The target is a putative invertase inhibitor from Prosopis. Its binding site lies mainly along two helices, with a proline-rich loop at one end.

Target sequence: MNLAESPQKQTQTSTMISALSLKAKSPSPPTSLEELVAKSIQITKANGTTIISTISNLLKDPEFSDYAKKCLKDCSDNYSDSLSDLDDALGAFRSRDFSSANIKISAAMNASATCEDRFKEGKEKSPLTGGKKVYFELNAMSLAFIKMHK

The starting design, a 91-residue minibinder: MDDDDDDDEINQEQSFELFKLVFEYYAHNGGSMSSDIRASFLSVFKRFLEVFENNPEVLLRFREYILEFSSSSGDDSSEDIEEIEDLVEEY

Co-folded model of the target and the binder:
């Protein structure tokens, strides 16, 4: 009898900690709320870069109308500008200028809305709806973490 | 029509990456948080669930991650995580 009375707790706790460390593919777990803000902005930028790459591939598809291709090109520019806004936000946050950081992240959030509005104006179905929702929400989470700093 | 199948998987992975970072931070630091900060984190977790409320595969993935963590740390130090487990059960 292996005294199963306690090994389960010790083994599971050690295994869980090890599994979380091994499966956390992003940078090491944040040790401060400030580091959490920085990592959330960086993940948001990675998502924005993914969207730009998706747009580049979609522009190779001959099935899209000329109007939809124009929308995609405009969206690519909007998302690219938003990545610069996120860089500015991170710099502002590190300088403890939370007002400027909020303004820049809010501007980055608007890129997805502006992009989707252009598809609506032409009554075209946007191929980016899923990515737009995620990008918007990742930015909203960065704002929430900054607000915790007050 | 396959209008939802493009890079949604990559977008979901990036969202899940942030979810894991937030959850791990909360799990390690929740005991030292003020009640206001703790409530803000719970609101963030609710927002993650709402983003994917129409995507049961993603919701299951979040639930499975939380439950695997909780089952391995089933002592009193997991009280902070229990609040998130209760939240997940509502979805």
């Amino acid at each position: 009898m292996n005294l199963a009375e306690s090994p389960q707790k010790q083994t599971q706790t050690s295994t869980m900690i090890s599994a979380l460390s091994l499966k956390a593919k992003s940078p090491s777990p944040p040790t401060s709320l400030e580091e959490l803000v920085a990592k959330s902005i960086q993940i948001t930028k990675a998502n924005g870069t993914t969207i730009i790459s998706t747009i580049s591939n979609l522009l190779k598809d001959p099935e899209f109308s000329d109007y939809a291709k124009k929308c995609l090109k405009d969206c690519s520019d909007n998302y690219s500008d938003s990545l610069s806004d996120l860089d500015d936000a991170l710099g502002a946050f590190r300088s403890r200028d939370f007002s400027s950081a909020n303004i820049k992240i809010s501007a980055a959030m608007n890129a997805s809305a502006t992009c989707e509005d252009r598809f609506k104006e032409g009554k075209e179905k946007s191929p980016l709806t899923g990515g737009k929702k995620v990008y918007f929400e990742l930015n909203a989470m960065s704002l929430a973490f900054i607000k915790m700093h007050k | 029509m396959d209008d939802d199948d493009d890079d949604d998987e990559i977008n979901q992975e990036q969202s899940f990456e942030l979810f894991k970072l937030v959850f791990e931070y909360y799990a390690h630091n929740g005991g030292s948080m003020s009640s206001d900060i703790r409530a803000s984190f719970l609101s963030v977790f609710k927002r993650f669930l709402e983003v994917f409320e129409n995507n049961p595969e993603v919701l299951l993935r979040f639930r499975e991650y939380i439950l695997e963590f909780s089952s391995s740390s089933g002592d009193d130090s997991s009280e902070d995580i229990e609040e998130i487990e209760d939240l997940v059960e509502e979805y």

Nothing here is measured in a laboratory; all structures and outcomes are computed. Each step mutates the reference, the best design so far, and mutations carry forward only if they improve on it.

Problem: In the binder, we change leucine 21 to asparagine and phenylalanine 52 to isoleucine. Leu21 rests against target Lys39; Phe52 has no steady contact. Does predicted binding go up, go down or stay flat?

Solution: Down, sharply, with no reliable bound structure. Losing leucine's nonpolar contact may matter, but either mutation could be responsible.

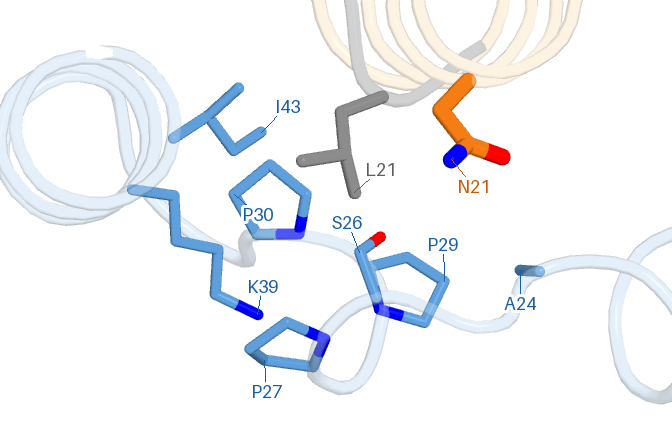
Leucine 21 (gray) to asparagine (orange), overlaid on the reference pose, with target Pro30, Lys39 and Ile43 in blue. Throughout, dashed lines are the polar contacts of just the one model drawn; a bond that most other predictions lack is treated as absent in the text.

Problem: We change tyrosine 25 to glutamate and phenylalanine 41 to methionine. Both rings touch target Leu33 and Leu36. Tyr25 also meets Pro30 and Ser32 and hydrogen-bonds to Leu33's backbone, while Phe41 reaches Phe145 and Met148. Does predicted binding improve?

Solution: No, it declines greatly, and the binder cannot be placed confidently. This hydrophobic patch probably prefers aromatic rings to a charge and a flexible chain.

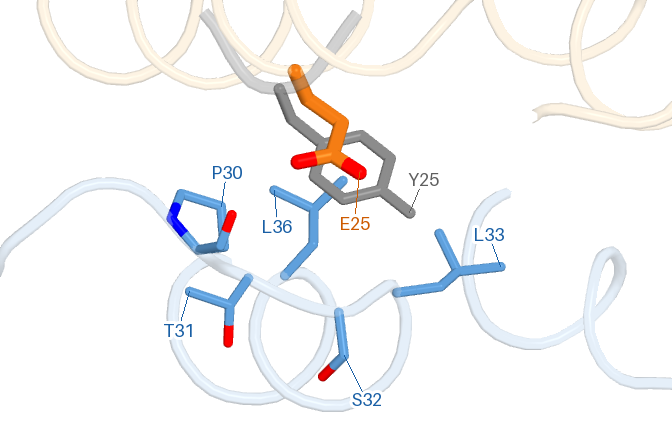
Tyrosine 25 to glutamate, overlaid on the reference pose near target Pro30, Leu33 and Leu36.

Problem: We change leucine 18 to isoleucine and phenylalanine 48 to arginine. Both original residues touch target Met141, and Leu18 also meets Ser40, Ile43 and Leu138. Is modelled binding stronger, weaker or unchanged?

Solution: Weaker. Both replacements reach Met141, but Ile18 loses Leu138, and the shifted binder sheds contacts along its first helix. Altered branching or charge beside a nonpolar surface could explain this.

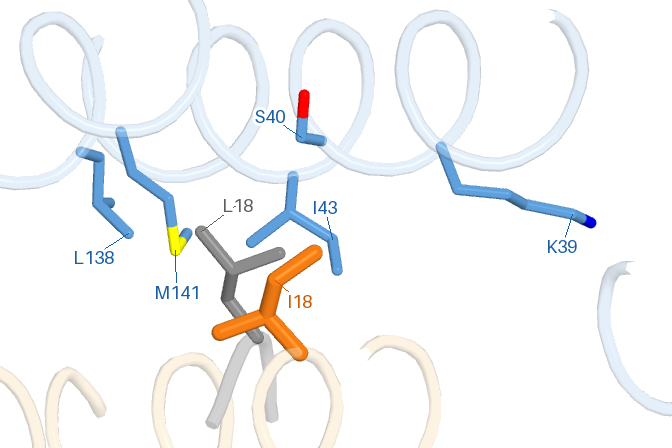
Leucine 18 to isoleucine, with target Ile43, Leu138 and Met141.

Problem: We change glutamate 17 to glutamine and tyrosine 65 to phenylalanine. Glu17 lies against target Ile43; Tyr65, in the third helix, has no steady contact. The claim is that predicted binding improves. Do you agree?

Solution: Disagree; it is about equal. The pose shifts and Gln17 only grazes Ile43, suggesting that this contact matters little.

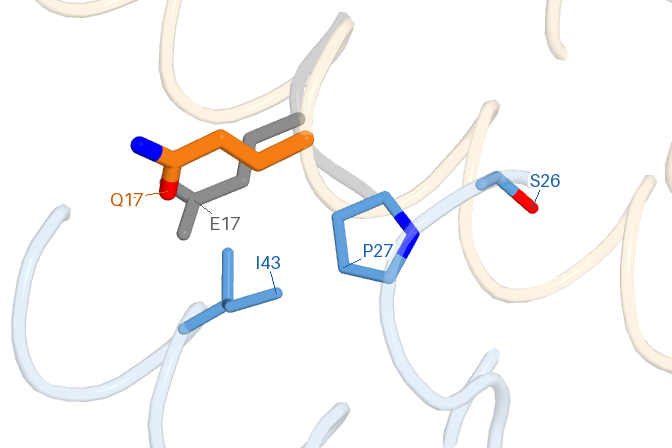
Glutamate 17 to glutamine, with target Ser26, Pro27 and Ile43.

Problem: We change aspartate 8 to leucine and serine 72 to lysine. Asp8 brushes target Gly130 and Gly131; Ser72 has no lasting partner. Is the pair a predicted help or a liability?

Solution: Neither. The new residues make no steady contact, so little seems gained or lost.

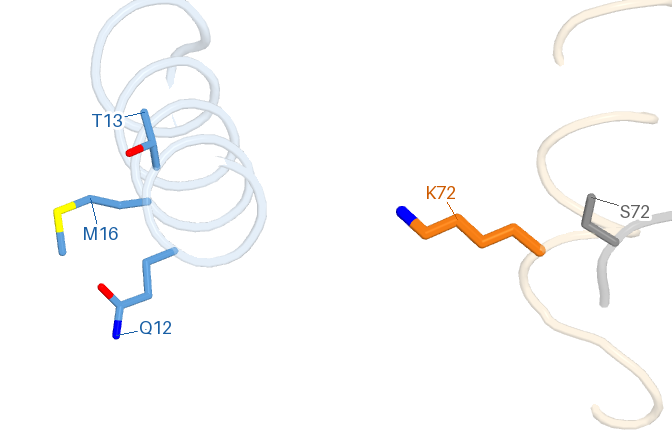
Serine 72 to lysine, with target Gln12, Thr13 and Met16.

Problem: We change aspartate 8 to threonine, beside those same glycines, and tyrosine 65 to phenylalanine, off the interface. Is computed binding up, down or flat?

Solution: Flat. Neither replacement engages the target. Binder Gln14 trades a hydrogen bond to target Ala46 for contact with Ile43, and binder Asp7 loses some packing, apparently at little net cost.

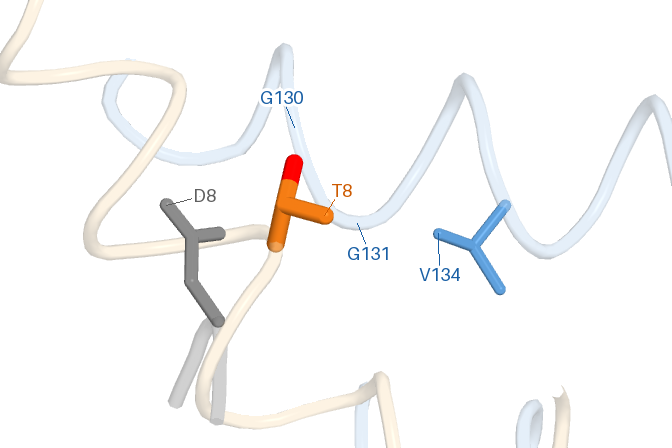
Aspartate 8 to threonine, with target Gly130, Gly131 and Val134.

Problem: We change phenylalanine 41 to glutamine and phenylalanine 48 to isoleucine. Phe41 sits among target Leu33, Leu36, Phe145 and Met148, and Phe48 touches Met141. Is binding expected to improve?

Solution: No, it falls steeply, and no convincing pose emerges. A polar amide probably suits that hydrophobic cluster poorly, though losing the second ring may contribute.

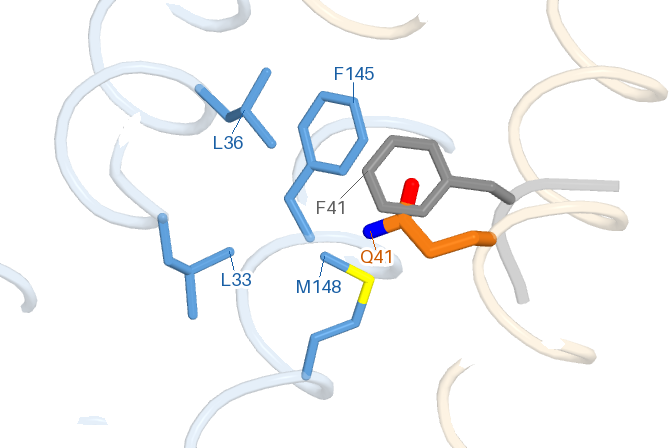
Phenylalanine 41 to glutamine, with target Leu33, Leu36, Phe145 and Met148.

Problem: We change glutamate 17 to serine and glutamate 68 to tryptophan. Only Glu17 has a steady partner, target Ile43. Is predicted binding stronger, weaker or unchanged?

Solution: Essentially unchanged. In a shifted pose, Ser17 skims Ile43 and Trp68 lies against target Lys23, Ala24 and Lys25, with binder Phe16 and Lys20 gaining contacts nearby. This stretch outside the main site may be too flexible to reward them.

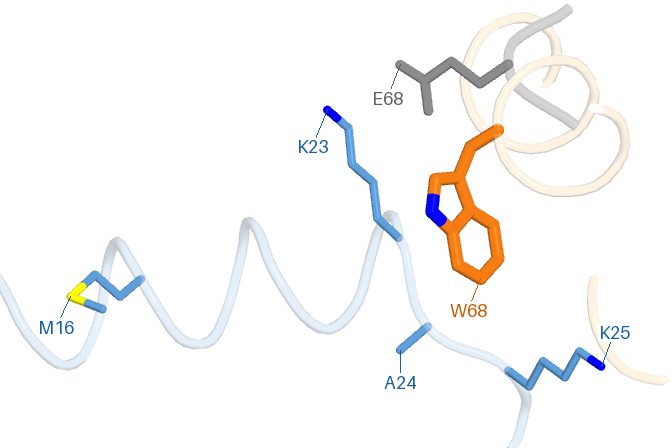
Glutamate 68 to tryptophan, with target Lys23, Ala24 and Lys25.

Problem: We change glutamate 24 to asparagine and serine 71 to threonine. Glu24 just reaches target Pro29; Ser71 has no stable contact. Would you agree that this should bind better?

Solution: Disagree; the prediction is about equal. Neither replacement holds the target, and binder Gln14 loses hydrogen bonds as the pose shifts. The contacts do not explain why this is tolerated.

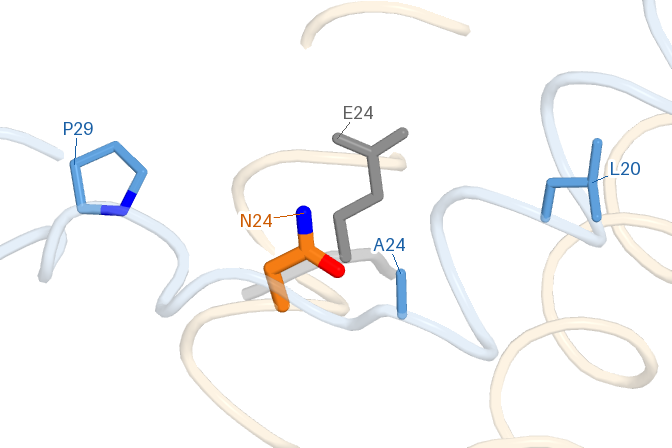
Glutamate 24 to asparagine, with target Leu20, Ala24 and Pro29.

Problem: We change glutamine 14 to methionine and serine 40 to tyrosine. Gln14 hydrogen-bonds to target Asn47, Thr50 and the Ala46 backbone; Ser40 touches Met148. Does this help modelled binding or hinder it?

Solution: It hinders it. The binder shifts, with Met14 against target Ile43 and Ala46, and Tyr40 against Ala144 and Met148. Lost hydrogen bonds or tyrosine's bulk may outweigh the new packing.

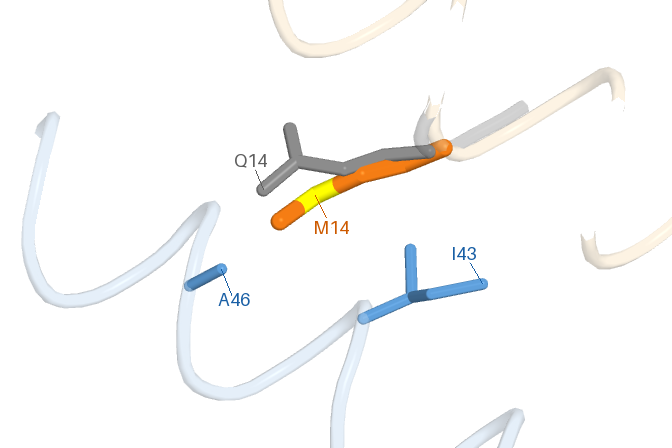
Glutamine 14 to methionine near target Ile43 and Ala46, with the old binder overlaid on the new pose.

Problem: We change phenylalanine 41 to histidine and tyrosine 65 to phenylalanine. Only Phe41 touches the target, at Leu33, Leu36, Phe145 and Met148. Is predicted binding up, down or flat?

Solution: Down. His41 keeps only Met148. Because the mutation at 65 also appears in two neutral variants, the smaller, more polar histidine is the likely cause.

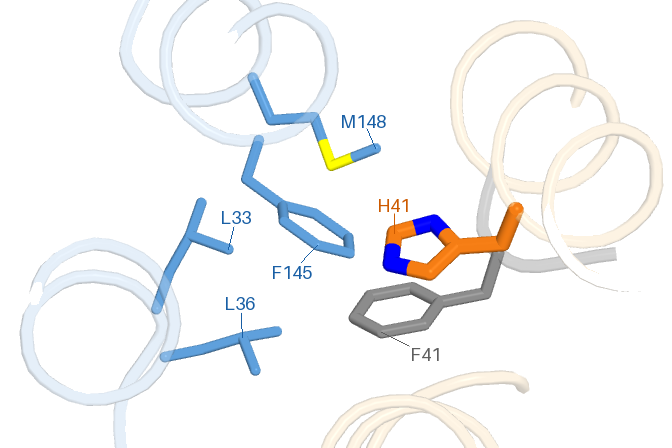
Phenylalanine 41 to histidine, with target Leu33, Leu36, Phe145 and Met148.

Problem: We change aspartate 3 to isoleucine and asparagine 11 to glutamine. Asp3 grazes target Lys125; Asn11 hydrogen-bonds to target Asn47 and touches Val134. Does computed binding improve?

Solution: Yes, and this variant becomes the reference. The pose shifts and Ile3 meets target Leu58, while Gln11 makes only glancing contacts and binder Leu18 leaves target Leu138. The new hydrophobic contact may help, but the two mutations are not tested separately.

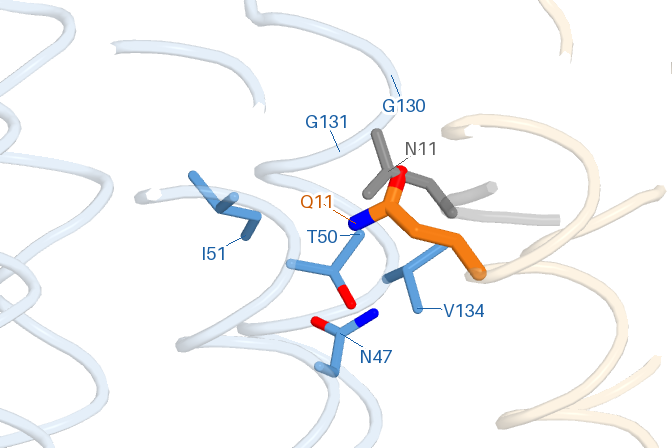
Asparagine 11 to glutamine, with target Asn47, Thr50, Gly131 and Val134.

Problem: We change isoleucine 3 to valine and valine 22 to proline. The original residues touch target Leu58 and Phe145, respectively. Is predicted binding stronger, weaker or unchanged?

Solution: Much weaker. The binder shifts and Val3 loses Leu58, though Pro22 touches target Leu36 and Phe145. Proline lacks a backbone amide hydrogen and may disrupt the first helix, adding to any cost of shortening residue 3.

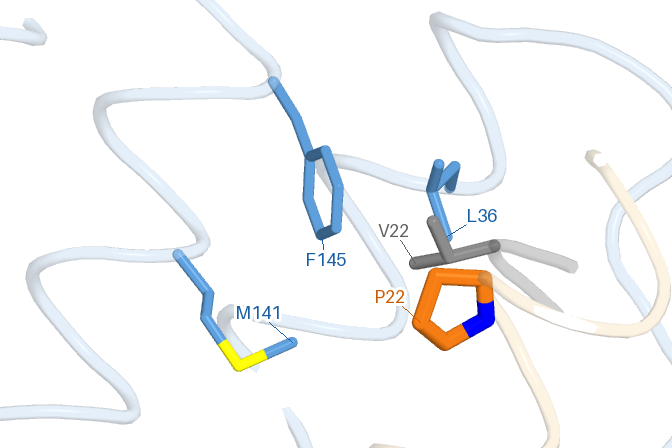
Valine 22 to proline, with target Leu36, Met141 and Phe145.

Problem: We change phenylalanine 16 to alanine and valine 22 to histidine. Phe16 has no steady partner; Val22 rests on target Phe145. The claim is better predicted binding. Do you agree?

Solution: Disagree; it is far worse. His22 still touches Phe145 in a shifted pose, so contacts alone do not explain it. Histidine may be too large or polar here, or Phe16 may support the binder's fold.

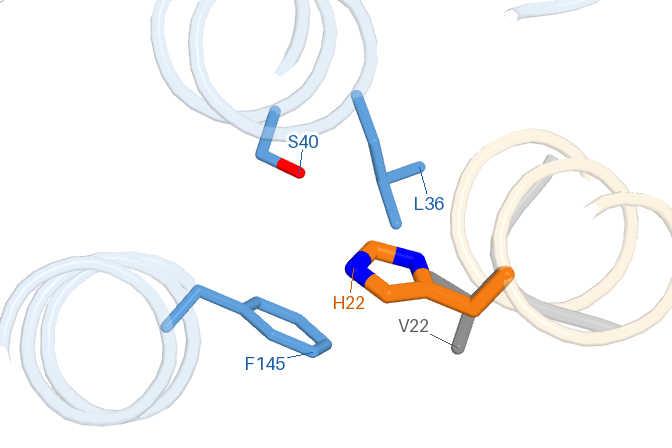
Valine 22 to histidine, with target Leu36, Ser40 and Phe145.

Problem: We change glutamate 9 to glutamine and isoleucine 10 to glutamate. Only Ile10 has a regular contact, with target Thr50. Is this a predicted gain or a liability?

Solution: Neither. Gln9 stays unengaged, while Glu10 keeps the Thr50 contact and adds a hydrogen bond, perhaps offsetting its lost hydrophobicity.

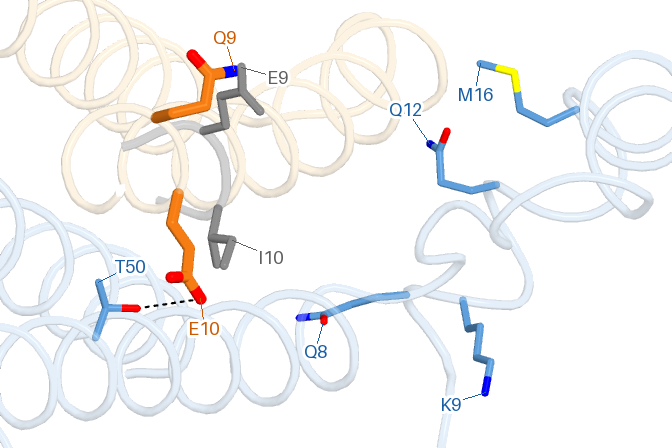
Isoleucine 10 to glutamate and glutamate 9 to glutamine, with target Lys9, Gln12 and Thr50.

Problem: We change phenylalanine 16 to methionine and phenylalanine 52 to glutamine. Phe16 lacks a steady contact; Phe52 now brushes target Val134. Does modelled binding improve?

Solution: No, it is on a par. Neither replacement holds the target, suggesting that neither ring is essential.

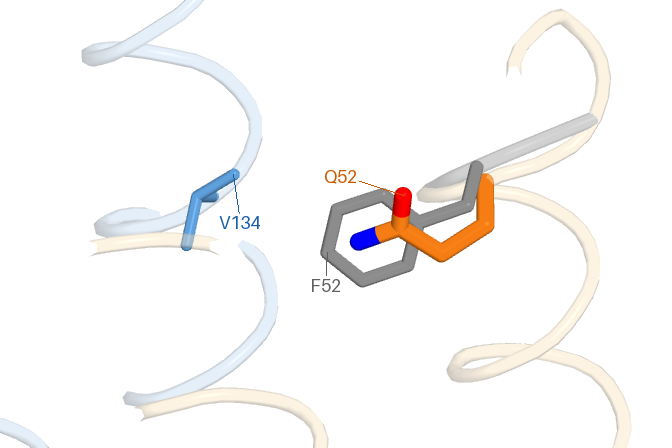
Phenylalanine 52 to glutamine, with target Val134.

Problem: We change aspartate 7 to leucine and valine 51 to leucine. Asp7 hydrogen-bonds to target Thr54, and Val51 touches target Glu137. Is predicted binding stronger, weaker or unchanged?

Solution: Stronger, so both mutations join the reference. Leu7 lies against Thr54, and Leu51 spans target Lys133, Val134 and Glu137. As the pose shifts, binder Gln11 settles against target Asn47 and hydrogen-bonds to Gly131's backbone. Broader nonpolar packing from either leucine may explain the gain.

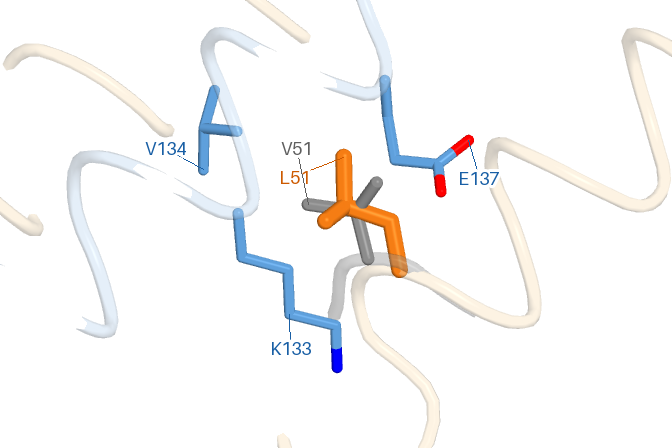
Valine 51 to leucine, with target Lys133, Val134 and Glu137.

This last reference is the best design overall, carrying Ile3, Leu7, Gln11 and Leu51, and it is predicted to bind far better than the start.

Final sequence: MDIDDDLDEIQQEQSFELFKLVFEYYAHNGGSMSSDIRASFLSVFKRFLELFENNPEVLLRFREYILEFSSSSGDDSSEDIEEIEDLVEEY

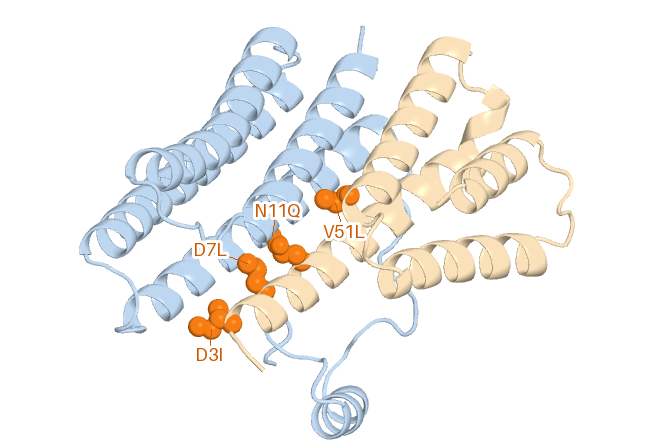
The final complex, with the target pale blue, the binder pale orange and side chains that differ from the start as orange spheres.

The predictions favor a hydrophobic anchor, most clearly binder Phe41 among target Leu33, Leu36, Phe145 and Met148. Paired mutations also suggest keeping the binder's aromatic Tyr25 and Phe48, aliphatic Leu18 and Leu21, and small Val22 and Ser40. Around target Asn47 and Thr50, the favored design offers hydrogen-bonding amides at binder positions 11 and 14. Aliphatic side chains at 3, 7 and 51 extend its packing to target Leu58, Thr54 and Val134.

The predictions disfavor polar or charged replacements on the hydrophobic face, and proline within the first helix. The mutations tried in the binder's third helix bring no predicted gain, even when they add contacts.